Replacements in a minibinder against an mRNA interferase

The target was an mRNA interferase from a Chloroflexota bacterium: MPRPSRGEVWLADPPRELQGREQMGSRPVLIVSADEINYGPSGLTVVVPFTTRDRGVALHVPVDPPEGGLSEHSVLLPEQVHAADQARLVKLMGKVSERTLRQIEDRLRIVLSLDAADDDLQ

The starting design was an 89-residue minibinder: SDGVEIYVQRTKRGYVLIAAVDRSAGSFAIIILDEKRARAAVLLGYLSERSYEKMLEKLERLLEEMKSPRLRRALREAIEKLREYMASQ

Co-folded model of the target and the binder:
């Protein structure tokens, strides 16, 4: 099974711990970890989930079809960023634009309390 | 594996990544250490208290082995963040 890459959107099963709940259907997630993590030995990746419930929250990042292979207007939830077992990833749906990826990266710097300047990035 | 595994790697941007994995419990943490700023971020999957205690034990051993003062400060920050996350669950 191909490994996920940064910027890809995957349909993901819910975590094993949330088994059997009606709200636990598969959902789209955006891969935000660097490929050094994605292709590394841990078998983990870092994801940000989407929801179709857009409540106009300034932190959220909107994404519209056909971007990412999405079928409905959706928003990324950077406050729900989490580590995920790659085994949860069911199907590659598509990729987001570079603009969307930059937007989510900016939100994640806030959420993760990391201070980064452009000159620290190589 | 029945235990927690720790993976440590340096990225090409100069960050140190620590992945703590307890696959049997479905518990995960990714720790990102920024040596230049002596800061850290912690990203979690599900984290049971038992997995947390095992992970903390291994992270403390890793801290004892680190020589860089900035990495040590960053890892201490990560451990504090992990404790805070557990307290909020």
């Amino acid at each position: 099974m191909p490994r996920p890459s940064r910027g890809e959107v995957w349909l993901a099963d819910p975590p094993r711990e949330l088994q059997g709940r009606e709200q636990m259907g598969s959902r789209p997630v955006l891969i935000v970890s660097a490929d050094e993590i994605n292709y590394g030995p841990s078998g983990l990746t870092v994801v940000v989930p989407f929801t179709t419930r857009d409540r106009g929250v300034a932190l959220h990042v909107p994404v519209d079809p056909p971007e990412g292979g999405l079928s409905e207007h959706s928003v990324l939830l950077p406050e729900q960023v989490h580590a995920a077992d790659q085994a949860r990833l069911v199907k590659l749906m598509g990729k987001v634009s570079e603009r969307t990826l930059r937007q989510i990266e900016d939100r994640l710097r806030i959420v993760l309390s990391l201070d980064a300047a452009d000159d620290d990035l190589q | 594996s029945d235990g927690v595994e720790i993976y440590v790697q340096r990225t090409k941007r100069g960050y140190v990544l620590i992945a703590a994995v307890d696959r049997s419990a479905g518990s995960f943490a990714i720790i990102i250490l920024d040596e230049k700023r002596a800061r850290a971020a912690v990203l979690l999957g599900y984290l049971s208290e038992r997995s947390y205690e095992k992970m903390l034990e291994k992270l403390e051993r890793l801290l004892e082995e680190m020589k860089s003062p900035r990495l040590r400060r960053a890892l201490r920050e990560a451990i504090e963040k992990l404790r805070e996350y557990m307290a909020s669950q």

The site centred on a nonpolar patch of target strands, formed by Leu44, Val46 and Ala83, together with the helical Ile37. The binder covered it with a sheet bearing Leu17, Val21, Phe28, Ile30 and Leu43. Polar contacts accompanied this packing: binder Gln9 hydrogen-bonded to the backbone of target Glu36, and binder Arg23 bonded to the backbone of target Ser42 while forming a salt bridge with target Asp85.

All structures and outcomes described here were computed, and none came from a measurement. Each trial made replacements in the best binder so far, called the template, and was compared with it.

Trial 1, F28E, gave a large predicted gain. On the binder's third strand, Phe28 had rested against target Leu44 and Asp85. Glutamate kept those contacts, reached target Ala84 and added a hydrogen bond to the Asp85 backbone, although this put its charge near the Asp85 carboxylate. The position probably suited a slimmer side chain that could pack with its stem and accept a hydrogen bond at its tip, enough to outweigh the repulsion. Glu28 entered the template.

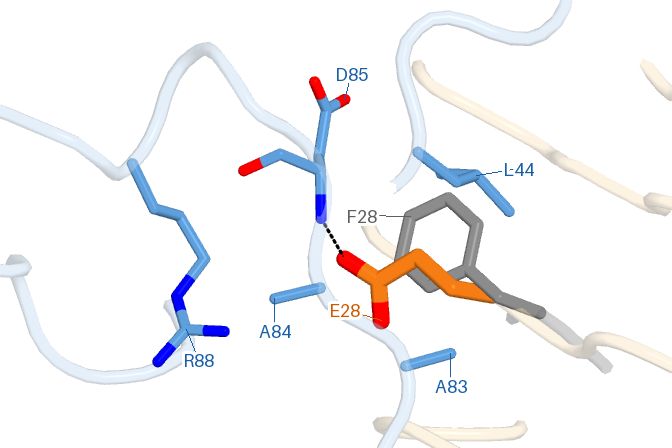
F28E is shown with target Leu44, Ala83, Ala84, Asp85 and Arg88, with the old side chain in gray, the new one in orange and target residues in blue. Throughout, dashed lines are the polar contacts of just the one model drawn; the discussion ignores those that don't recur across predictions.

Trial 2 combined K12P with E65S and was expected to hurt. Lys12, in a binder loop, had lain against target Glu36 and made a backbone hydrogen bond to it. Proline, which has no amide hydrogen and restricts the backbone, kept the packing but lost the bond. That was a plausible cause, though the replacement at position 65, on the first helix and without lasting target contact, could have contributed. Neither was kept.

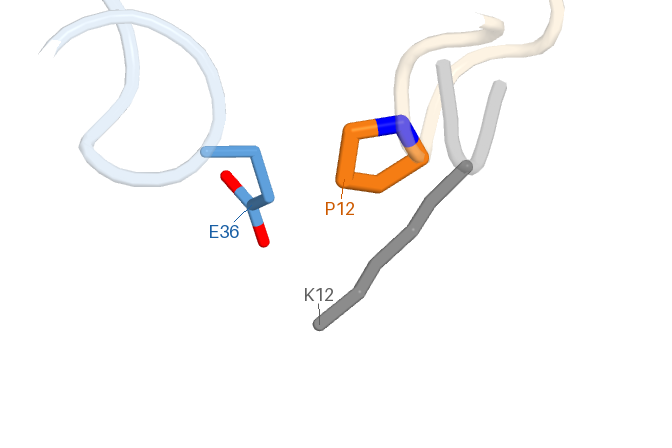
K12P is shown beside target Glu36.

In trial 3, S24E and M86W, the predicted effect was positive. The binder's new Glu24, in a loop, only grazed target Arg16, and its Trp86, on the second helix, had no stable contact with the target. The clearer change was at binder Glu28, which now touched target Ala83, formed a salt bridge with target Arg88 and no longer held its charge close to Asp85. The benefit may therefore have been indirect, and could not be assigned to either replacement. Both were carried forward.

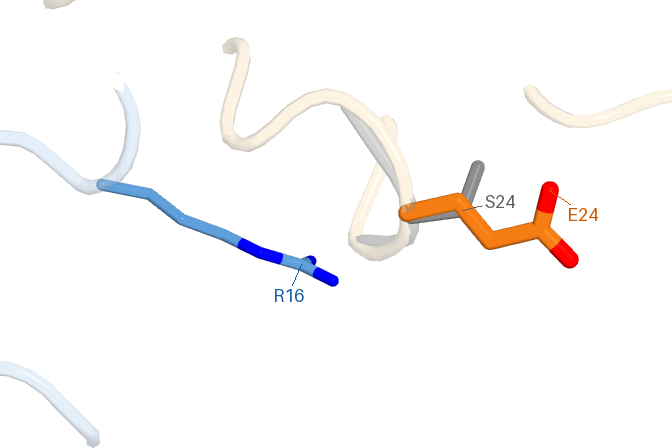
S24E is shown with target Arg16.

Trial 4, Y7F, was predicted to be about neutral. On the binder's first strand, either ring lay against target Pro41 and Ser42, suggesting that the ring supplied the contact and the hydroxyl added little. The template retained Tyr7.

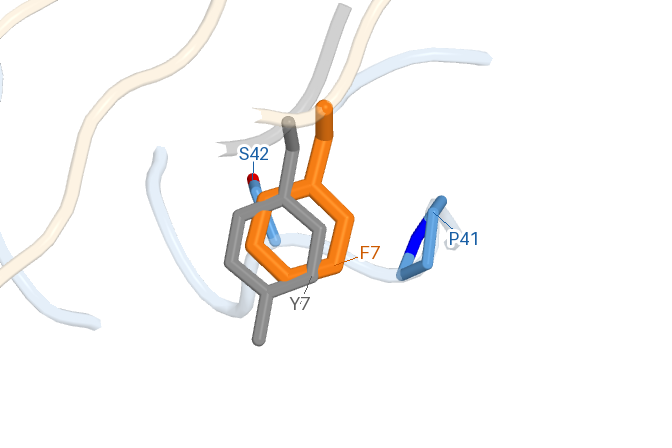
Y7F appears alongside target Pro41 and Ser42.

Trial 5, L44K, produced a large predicted loss. The binder's own Leu44, on its fourth strand, only brushed target His82 and Ala83, and lysine did the same. Elsewhere, the salt bridge from binder Glu28 to target Arg88 disappeared. The added positive charge may have disturbed that arrangement, or leucine may have supported the binder's fold, but the direct contacts explained little. Leucine stayed.

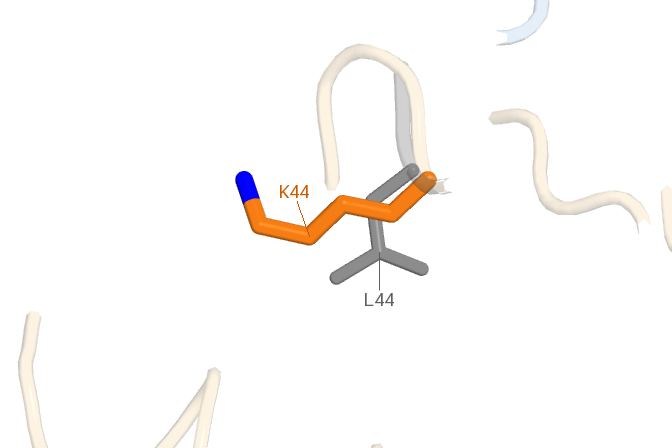
L44K is shown on the binder, with no target residue near enough to be drawn.

For trial 6, Q9N, the predicted effect was strongly negative. Gln9, on the binder's first strand, had reached the backbone of target Glu36. Asparagine carries the same amide on a chain one carbon shorter, and it hardly made contact. Binder Lys12 also lost its backbone bond to that glutamate, and binder Glu28 its bridge to target Arg88. Reach seemed to matter here, with consequences beyond the replaced residue, and the template kept glutamine.

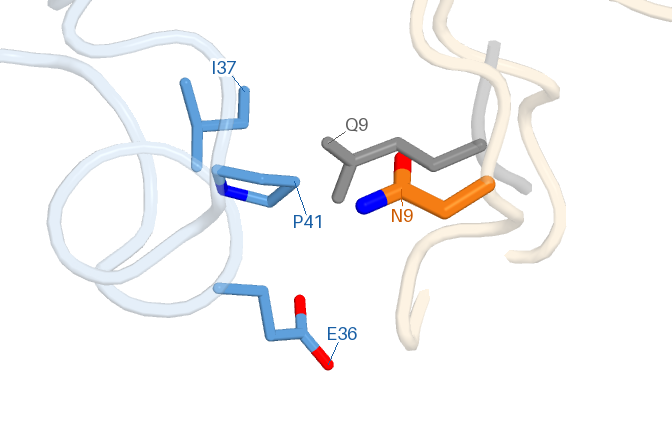
Q9N is shown with target Glu36, Ile37 and Pro41.

Trial 7 paired E28Y with I30N and was expected to hurt greatly. The binder could no longer be placed on the target with confidence, so there were no new contacts to interpret. In the template, Glu28 had made polar bonds to target Asp85 and Arg88, while Ile30, on the same strand, covered target Leu44 and Ala83. A bulky ring at the first position and a polar amide over the nonpolar patch could each have been damaging. The pair was dropped.

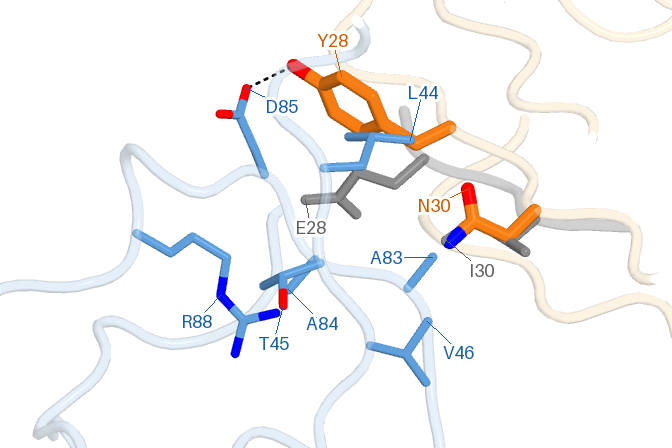
E28Y and I30N are shown with target Leu44, Thr45, Val46, Ala83, Ala84, Asp85 and Arg88.

Trial 8, A20S with A29F, brought a large predicted loss that the contacts did not explain. Before and after, binder position 20 on the second strand just skimmed target Leu44, and position 29 on the third skimmed target Leu44 and Ala83. Since side chains alternate sides along a strand, and neighbouring Val21 and Ile30 faced the target, these alanines probably pointed into the binder's core, where polarity or bulk might fit poorly. Both alanines remained.

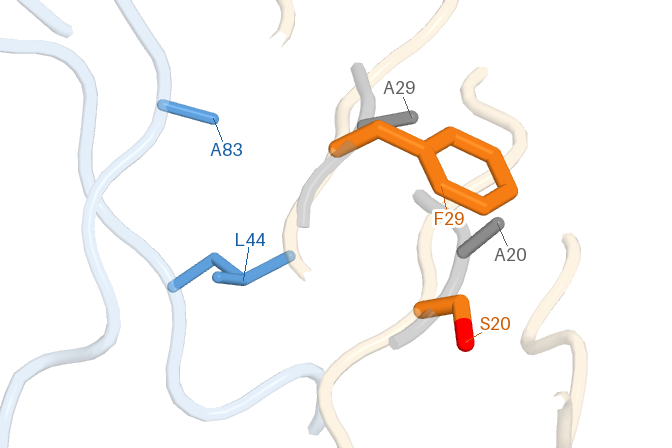
A29F and A20S appear with target Leu44 and Ala83.

Trial 9 introduced E28H and D34L, with a strongly negative predicted effect. Binder His28 still lay against target Leu44 and Ala83 and bonded to the Ala83 backbone, but gave up glutamate's contacts with target Ala84, Asp85 and Arg88. Binder Arg23 lost its salt bridge to Asp85 as well. Farther along the third strand, Leu34 settled against target Leu114, which aspartate had scarcely reached, and binder Ala41 and Leu43 met target Leu112. The extra nonpolar contact apparently could not offset the disruption around Asp85, and neither replacement was adopted.

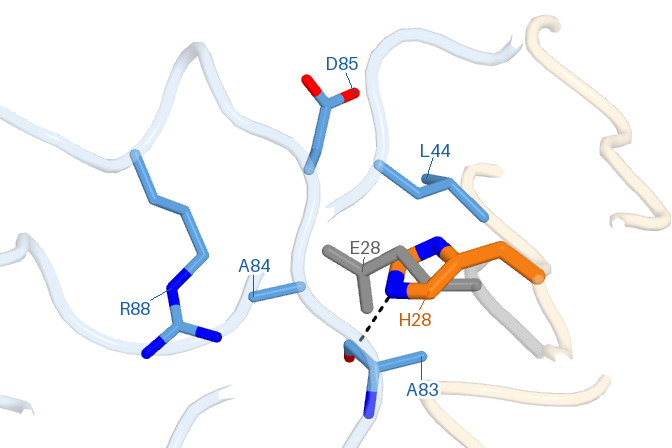
E28H is shown among target Leu44, Ala83, Ala84, Asp85 and Arg88.

Trial 10, D34N with K67R, was expected to help. Binder Asn34 turned aspartate's faint contact with target Leu114 into a hydrogen bond to its backbone. An amide can donate a hydrogen bond where a carboxylate cannot, which offered a likely explanation. Binder Ala41 also gained contact with target Leu112, while binder Glu28 again sat near the charge of target Asp85. Loop position 67 made no lasting target contact with either residue, but its contribution was not tested separately. Both replacements joined the template.

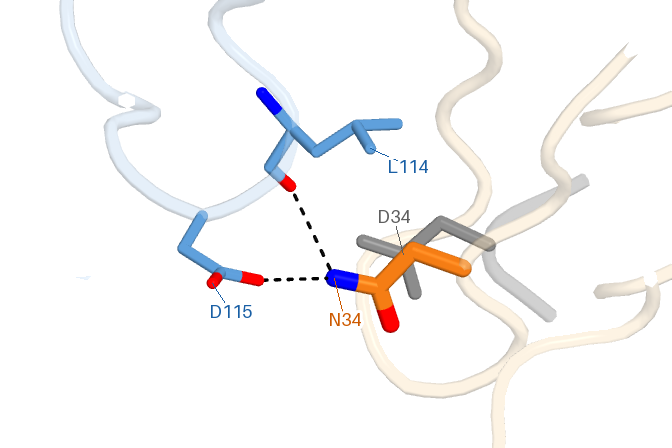
D34N is shown beside target Leu114 and Asp115.

Trial 11 made I30Y and N34H, for a large predicted loss. Binder Ile30 had been seated against target Leu44, Val46 and Ala83. Tyrosine kept Val46 and reached target Ile37 but left the others, as though too long for the same seat. Meanwhile, binder His34 lost the bond to target Leu114 and found no steady partner. Either change could have accounted for the result, and the template was left as it was.

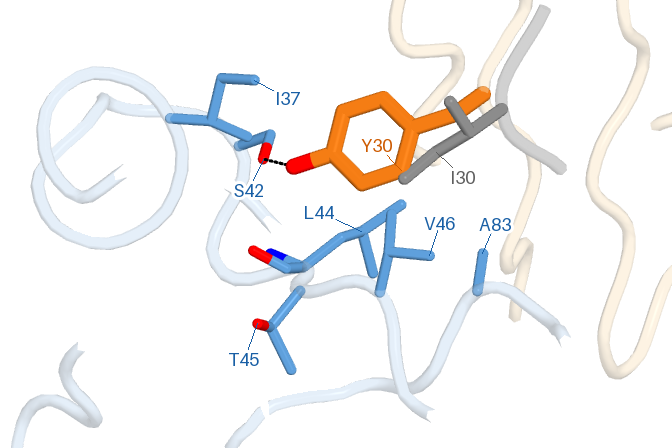
I30Y is shown with target Ile37, Ser42, Leu44, Thr45, Val46 and Ala83.

The predicted effect of trial 12, R39Y, was negative. Arg39, on the binder's fourth strand, had only glancing contact with target Ser113, Leu114 and Ala116. Tyrosine made a hydrogen bond to the backbone of target Leu112, but binder Ile32 came away from target Leu114, and binder Ala41 from Leu112. The new bond seemed to cost more in neighbouring packing than it returned, and Arg39 was retained.

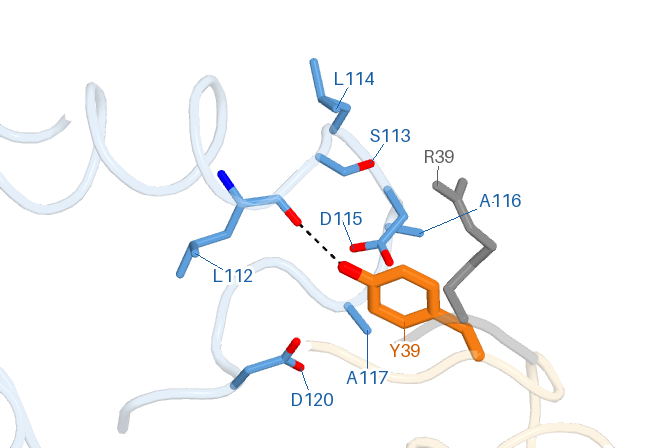
R39Y appears with target residues Leu112 through Ala117, and Asp120.

Trial 13, E24S with E28G, was expected to hurt considerably. Serine at binder position 24 grazed target Arg16 much as glutamate had. Gly28, lacking a side chain, kept only a faint touch on target Leu44 and lost the bond to the Asp85 backbone. Binder Arg23 lost its salt bridge, and binder Lys12 its backbone bond. New contacts formed from binder Val21, Arg23 and Arg37 to target Ser42, Pro41 and Asp118, respectively, but did not compensate. Glycine, a poor strand former, was the likelier cause, though not isolated. Both glutamates stayed.

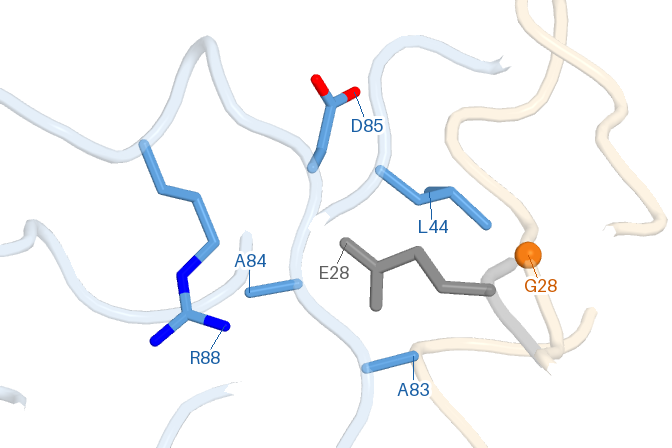
E28G is shown with target Leu44, Ala83, Ala84, Asp85 and Arg88.

Trial 14, L44S, gave a predicted loss and was set aside. Binder position 44 remained in marginal contact with target His82 and Ala83, so the interface offered no explanation. As both lysine and serine had fared worse than leucine, a nonpolar side chain here may have served the binder's own packing.

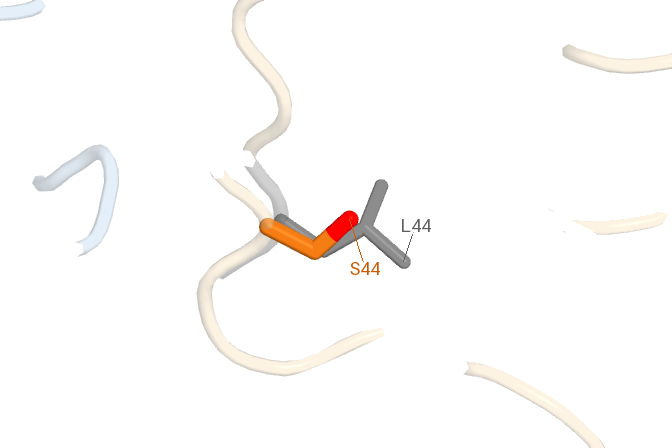
L44S is shown on the binder, without any target residue close enough to include.

Trial 15 combined A41F and L43T, and the predicted effect was strongly negative. On the binder's fourth strand, Phe41 touched target Leu112 and Leu114 as alanine had. Thr43 kept leucine's contact with target Val46 and bonded to the backbone of target Ala83, which also gained a main-chain bond with binder Leu44. However, binder Ile32 lost its packing against target Leu114. The ring may have crowded that corner, or threonine may have covered the nonpolar patch less well. Despite the added hydrogen bonds, the pair was rejected.

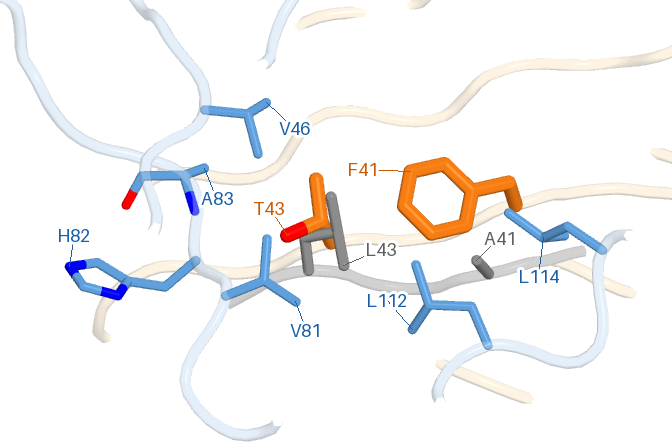
L43T and A41F are shown with target Val46, Val81, His82, Ala83, Leu112 and Leu114.

Trial 16, E28A, was expected to hurt. Alanine preserved contact with target Leu44 and Ala83 but no longer reached Ala84 or Asp85, and the hydrogen bond went with them. Binder Ile32 and Ala41 lost contact with target Leu114 and Leu112, respectively, although binder Leu43 picked up the latter. Removing the repulsion with Asp85 apparently did not repay the loss of glutamate's reach and bonding, so Glu28 remained.

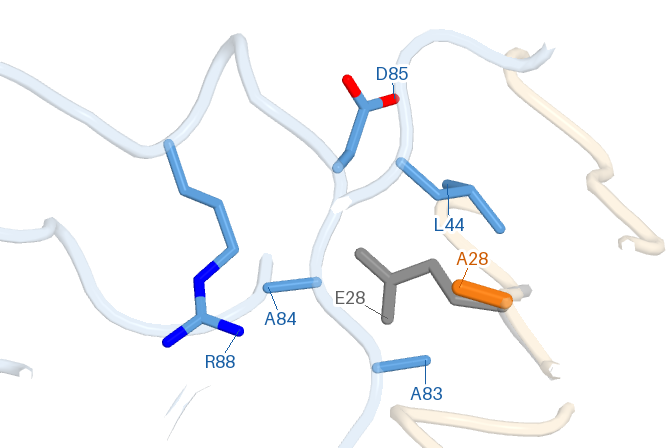
E28A appears among target Leu44, Ala83, Ala84, Asp85 and Arg88.

The best design was the template from trial 10, carrying S24E, F28E, D34N, K67R and M86W. It had a confidently modelled interface and represented a large predicted gain over the start.

Its sequence was: SDGVEIYVQRTKRGYVLIAAVDREAGSEAIIILNEKRARAAVLLGYLSERSYEKMLEKLERLLEEMRSPRLRRALREAIEKLREYWASQ

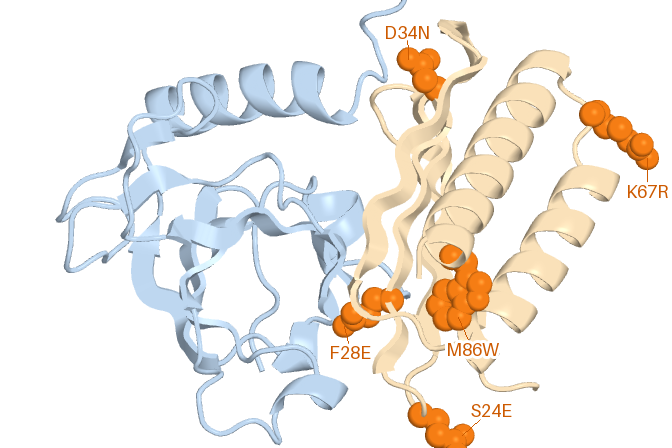
The final complex is shown with the target in pale blue, the binder in pale orange and the side chains that differ from the start as orange spheres.

For this target, the predictions favored a binder sheet with an aliphatic centre and polar side chains that reached the target's backbone. Binder Leu17, Val21, Ile30 and Leu43 covered target Ile37, Leu44, Val46 and Ala83, while binder Ile32 and Ala41 met the patch formed by target Leu112 and Leu114. The best-supported choice was glutamate at binder position 28, bonded to the backbone of target Asp85, with binder Arg23 pairing with that aspartate's charge. Glutamine was preferred to asparagine at position 9, although its hydrogen bond was not among the final model's steady contacts, and either tyrosine or phenylalanine served at position 7. Paired replacements gave more tentative support to binder Asn34, bonded to target Leu114, and to a position 12 backbone able to bond with target Glu36.

The predictions disfavored lysine or serine at binder position 44, tyrosine at 39 and a shortened side chain at 28. They also went against combinations that put rings at 28, 29, 30 or 41, or polar residues at 20, 30 or 43. Added hydrogen bonds were favored where the surrounding packing survived.